# Tuning a minibinder against Actinomycetes YjbR

The target, the YjbR protein from Actinomycetes: MTGESDDSDVVDPRIVARIRAICTGFPEVVEQRAWVGDRWRIRAATFAHVLLVSHGAPASYARAIGSDDIAVPVLTFSSAPPEIDALERIGLPFFRPRWSASVLGMVLPDPAAIDWDEVVELLTESYCLRAPCRLAALVDRPGD

The starting design, a 63-residue minibinder: QRRLPRDRIRAITRENYGPHYERLGISEDEFVARVAARGPTNPEAAFMAGLPLVRQLRAELAQ

The site includes target loop residues D9, A34–V36, S54–P58, R98 and W99, strand residues R39, R41, T46, H49, L51 and L52, and the helical A59–Y61. Every structure and every shift in binding here comes from computation, with no measurement to confirm it.

Each round mutates the template, the best design so far. Residues belong to the binder unless marked as the target's.

## R55E

Is R55E positive, negative or neutral for predicted affinity? Negative, most likely. R55, in helix 3, packs against target D9 and V36 and hydrogen-bonds to the backbone of target D9 and L52. The variant cannot be placed reliably; glutamate probably reaches less well and repels target D9.

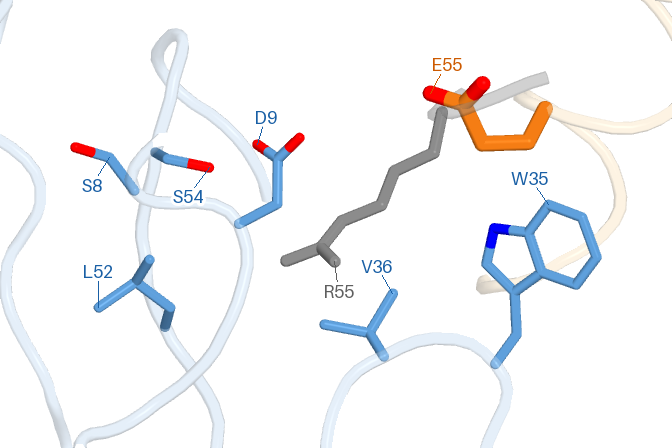
R55E near target D9, V36 and L52, with the old side chain gray, the new one orange and target residues blue. The close-ups each come from a single predicted structure, whose polar contacts are dashed; the discussion ignores those that don't recur across predictions.

## E15R

Is E15R predicted to outperform the template? No, it underperforms. E15, in helix 1, forms a salt bridge with target R63 and lies against target S60 and R98. Another arginine there plausibly brings repulsion, and the binding mode becomes uncertain.

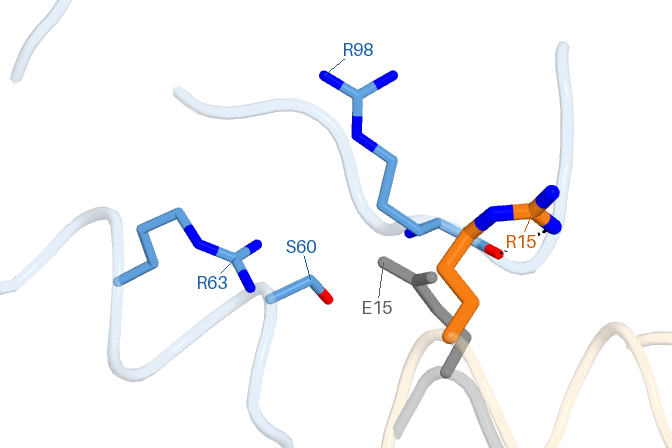
E15R beside target S60, R63 and R98.

## P43I

If we make P43I, do we lose predicted affinity? Yes, it falls, and no dependable pose emerges. P43 only grazes target W99, so contacts explain little. Proline may help shape the start of helix 3.

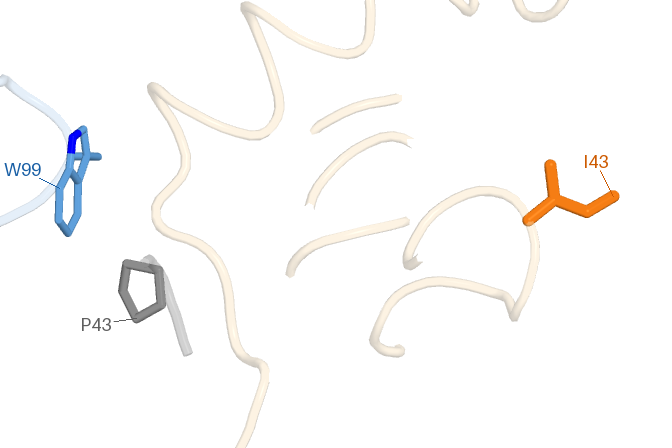
P43I overlaid on the template's pose, beside target W99.

## N16H/E44S

How does N16H/E44S rate for predicted affinity? Strongly negative, with no trustworthy pose. N16 hydrogen-bonds to target A59 and S60, while E44 pairs with target R39 and hydrogen-bonds to target T46. Both polar anchors change together, so neither alone can be blamed.

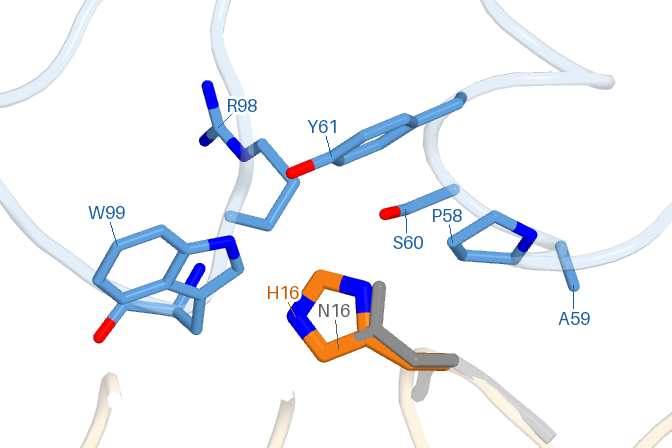
N16H overlaid on the template's pose, near target A59, S60 and R98.

## M48D/P52F

Is M48D/P52F expected to outperform the template? Yes, by a wide margin. In helix 3, M48 rested on target H49; D48 instead touches target V36 and forms a salt bridge with target R39. F52, like the proline, packs on target W35, but offers an aromatic face and may make a more regular helix. Either mutation could drive the gain, and both enter the template.

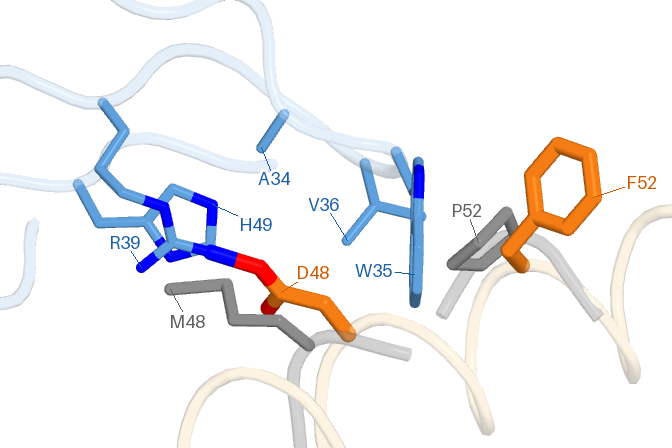
M48D/P52F near target W35, V36, R39 and H49.

## H20D

Does H20D cost predicted affinity? No, we gain some. H20 hydrogen-bonded to the backbone of target G56, whereas D20 only brushes target G56 and A59. However, N16 gains backbone hydrogen bonds with target S60 and R98, so the benefit may come from reseating helix 1. D20 is carried forward.

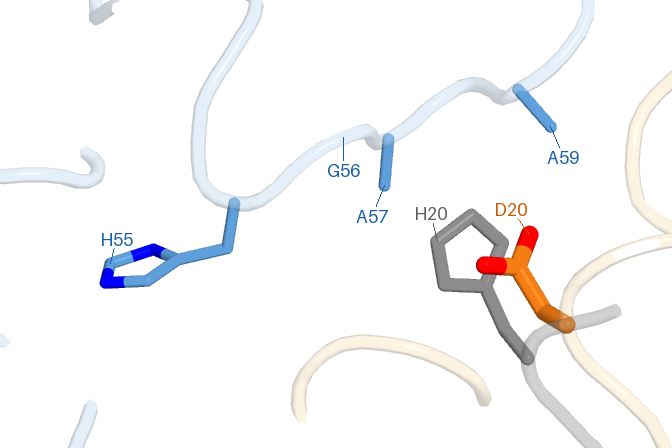
H20D beside target G56, A57 and A59.

## R23E

Which way does R23E move predicted affinity? Sharply down. R23, in helix 1, hardly reaches target G56, and E23 makes no lasting target contact. Elsewhere, R58 loses its salt bridge with target D9. The local contacts don't explain the drop, though repulsion from D20 or target D68 is conceivable.

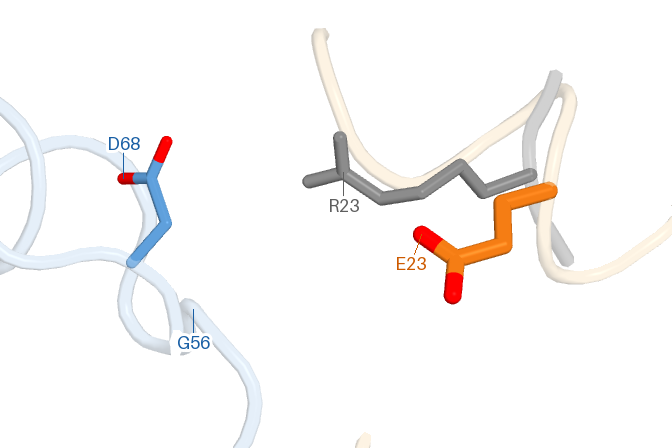
R23E with target G56 and D68.

## R38A/L51I

Does R38A/L51I beat the template in predicted binding? No, it falls far short and finds no convincing pose. R38, in helix 2, lay against target W35, and L51 nestled among target V36, A57 and P58. Alanine removes a long packing surface and isoleucine branches closer to the backbone; either could spoil the fit.

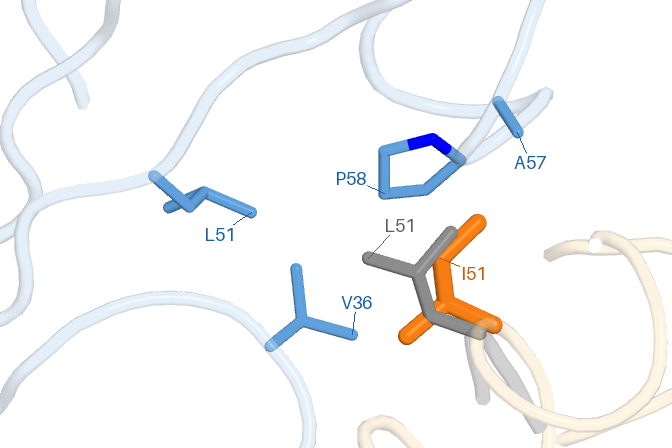
L51I among target V36, L51, A57 and P58.

## R58T/A59H

With R58T/A59H, do we lose predicted affinity? Yes, a great deal. T58, late in helix 3, still touches target H55 but cannot supply arginine's salt bridge to target D9. Position 59 makes no sustained contact as either residue, so the missing charge is the likelier cause.

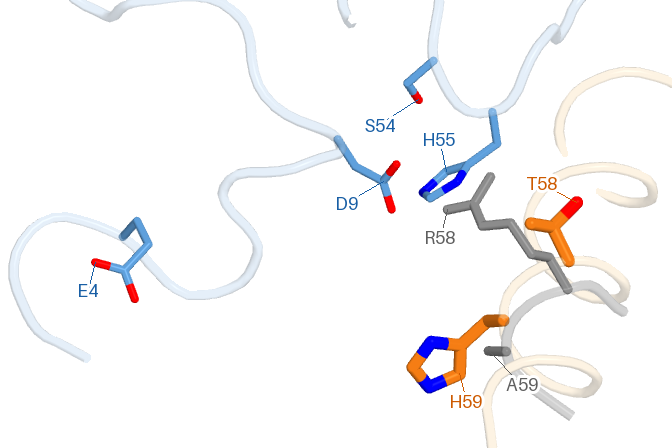
R58T/A59H near target D9 and H55.

## Y17W/D48F

Is Y17W/D48F a predicted gain, loss or draw? A large loss, leaving the pose in doubt. Y17 packed on target P58, and D48 paired with target R39. Tryptophan may crowd the first contact and phenylalanine cannot provide the second, but their effects are not separable.

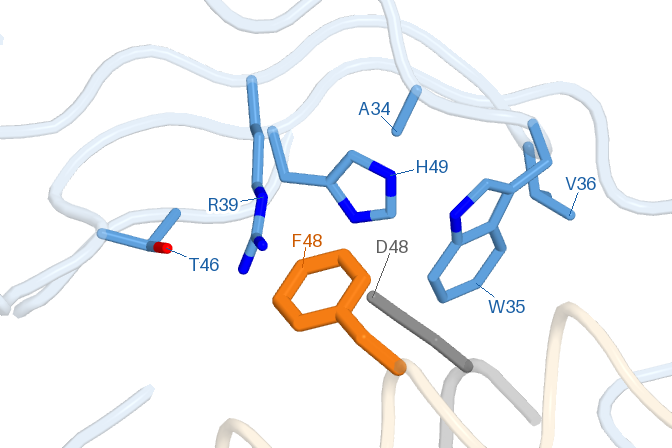
D48F near target V36, R39 and H49.

## L51F

Is L51F modelled to bind better than the template? No, much worse. F51 keeps leucine's contacts with target V36, A57 and P58 and adds one with the target's own L51. Extra contact need not mean better fit: the rigid ring may be too bulky here.

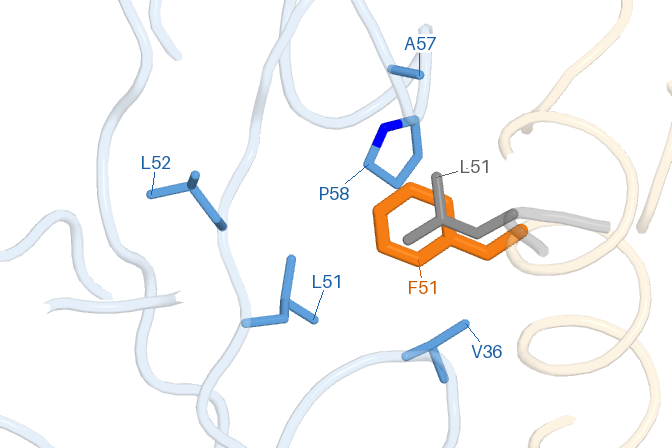
L51F among target V36, L51, A57 and P58.

## E15Y/Y17F

Do we give up predicted affinity with E15Y/Y17F? Yes, heavily, and the placement is unreliable. Y15 lacks the charge that paired with target R63, and F17 drops the hydroxyl from the ring that sat on target P58. Losing the acid fits the E15R result, although F17 may contribute.

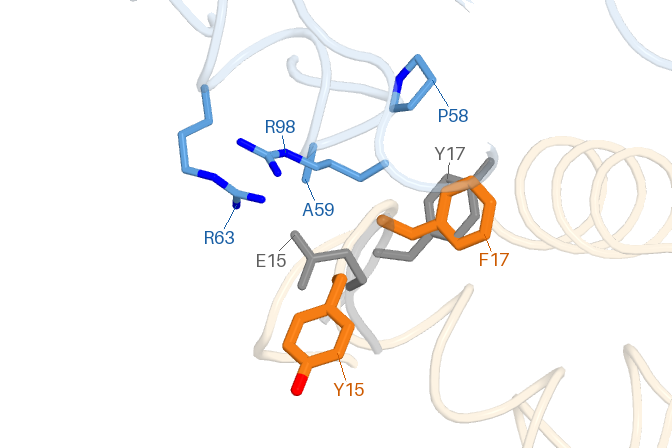
E15Y/Y17F overlaid on the template's pose, near target P58, R63 and R98.

## P19L

How should we rate P19L for predicted affinity? Strongly negative. P19, in helix 1, rests on target A59. L19 leans on target R63 instead, and E15 loses its salt bridge to that arginine, suggesting that leucine intrudes on the pair or alters the backbone.

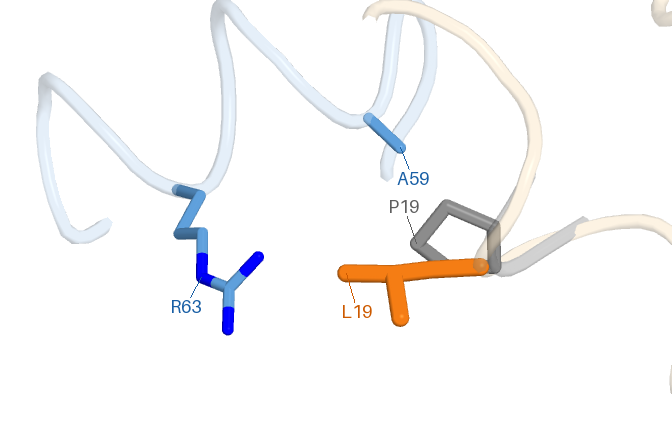
P19L with target A59 and R63.

## N16F

Should N16F outperform the template in computed binding? No, it trails far behind. F16 keeps the backbone-to-backbone bonds with target A59 and S60 and packs on target Y61 and W99. It loses asparagine's other hydrogen bonds to target S60 and R98, and the salt bridges of E15 and R58 disappear. Hydrophobic packing seems a poor substitute for this polar network.

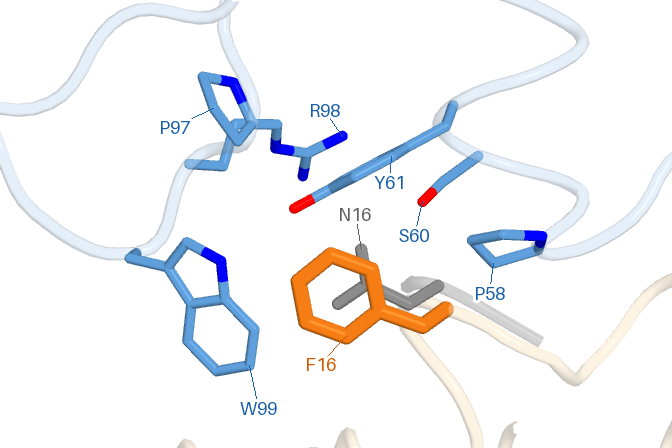
N16F near target S60, Y61, R98 and W99.

## A49K

If we make A49K, does predicted affinity fall? No, it rises. A49, in helix 3, packed on target W35, which K49 only skims. Meanwhile, D20 settles against target A57 and A59 and hydrogen-bonds to the latter's backbone. The benefit looks indirect, and the contacts don't show how lysine causes it. K49 joins the template.

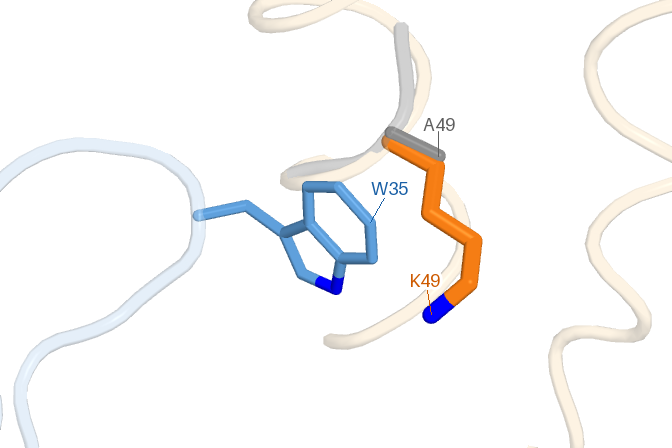
A49K beside target W35.

## E44D/V54L

Is E44D/V54L positive, negative or neutral in the prediction? Very negative. D44 keeps the links to target R39, T46 and W99 but loses glutamate's salt bridge with target R41. Position 54 scarcely touches target A57 either way. The shorter acid is a plausible culprit, but it is not tested alone, and R58 also loses its pairing with target D9.

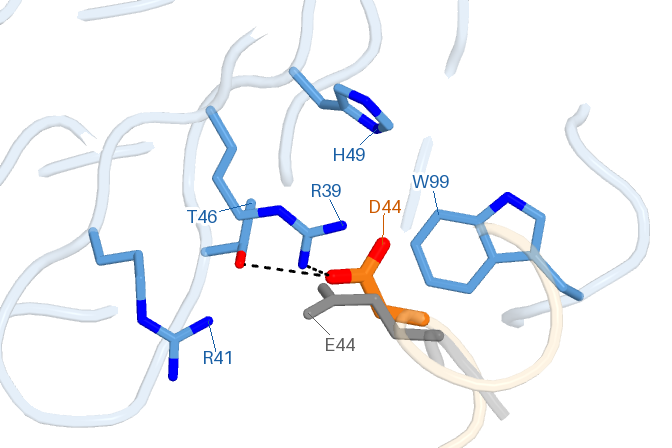
E44D near target R39, R41, T46 and W99.

## D20S

Is D20S predicted to outdo the template? No, it does worse. S20 only brushes target H55, G56 and A57, giving up aspartate's hydrogen bond to the target A59 backbone. E15 loses its current salt bridge, with target R98, and N16 loses some of its hold on target S60. Aspartate appears to seat helix 1 better than serine or histidine.

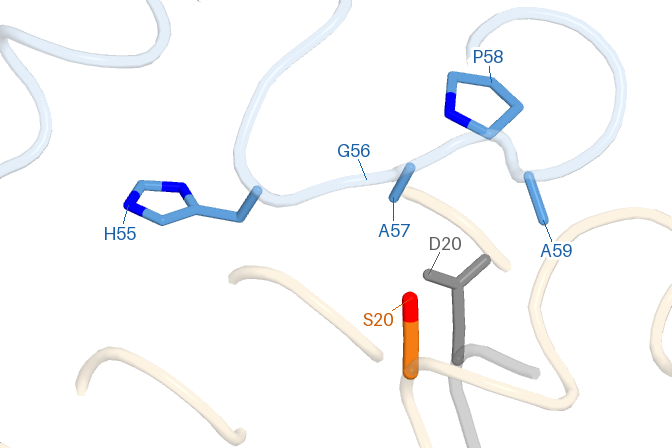
D20S beside target H55 through A59.

## R58S

Does R58S sacrifice predicted affinity? Yes, substantially. S58 keeps neither the salt bridge to target D9 nor the packing on target H55, and D20 loses its grip on target A57 and A59. This single mutation supports the idea that R58T/A59H suffers from losing the arginine.

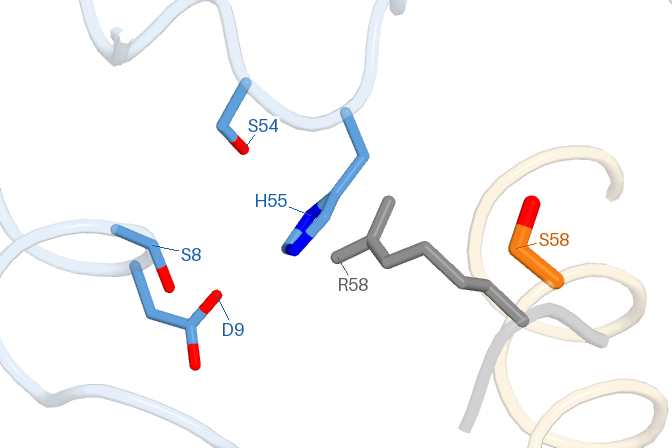
R58S near target D9 and H55.

## The resulting design

The best design carries H20D/M48D/A49K/P52F: QRRLPRDRIRAITRENYGPDYERLGISEDEFVARVAARGPTNPEAAFDKGLFLVRQLRAELAQ

It is predicted to bind far better than the start, with a confidently modelled interface.

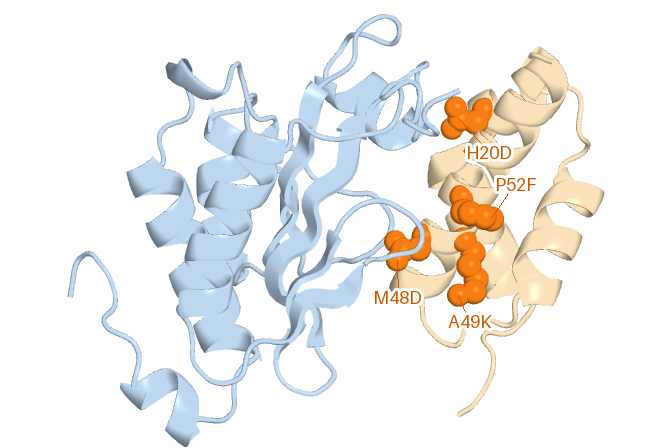
The final complex, with the target pale blue, the binder pale orange and side chains that differ from the start as orange spheres.

## What this target wants

The predictions favor matching charge to each patch. Acids at 44 and 48 face target R39, with E44 also reaching target R41. E15 pairs with target R63 or R98, depending on the design. Arginines at 55 and 58 engage target D9.

Along helix 1, they favor N16 and D20 for hydrogen bonding around target A59 and S60, with Y17 and P19 packed on target P58 and A59. The hydrophobic center uses F47 against target P58, Y61 and W99, and a moderately sized L51 against target V36, A57 and P58. F52 and R38 cover target W35. Position 47 is never varied, and the evidence for 17, 38, 44, 48 and 52 comes from paired mutations.

The predictions discourage reversing the charge at 15, 23 or 55, shortening R58, placing phenylalanine at 16 or 51, and swapping P19 or P43 for the aliphatic residues tried. They also favor keeping K49, which, like R23 and P43, appears to matter despite making little contact with the target.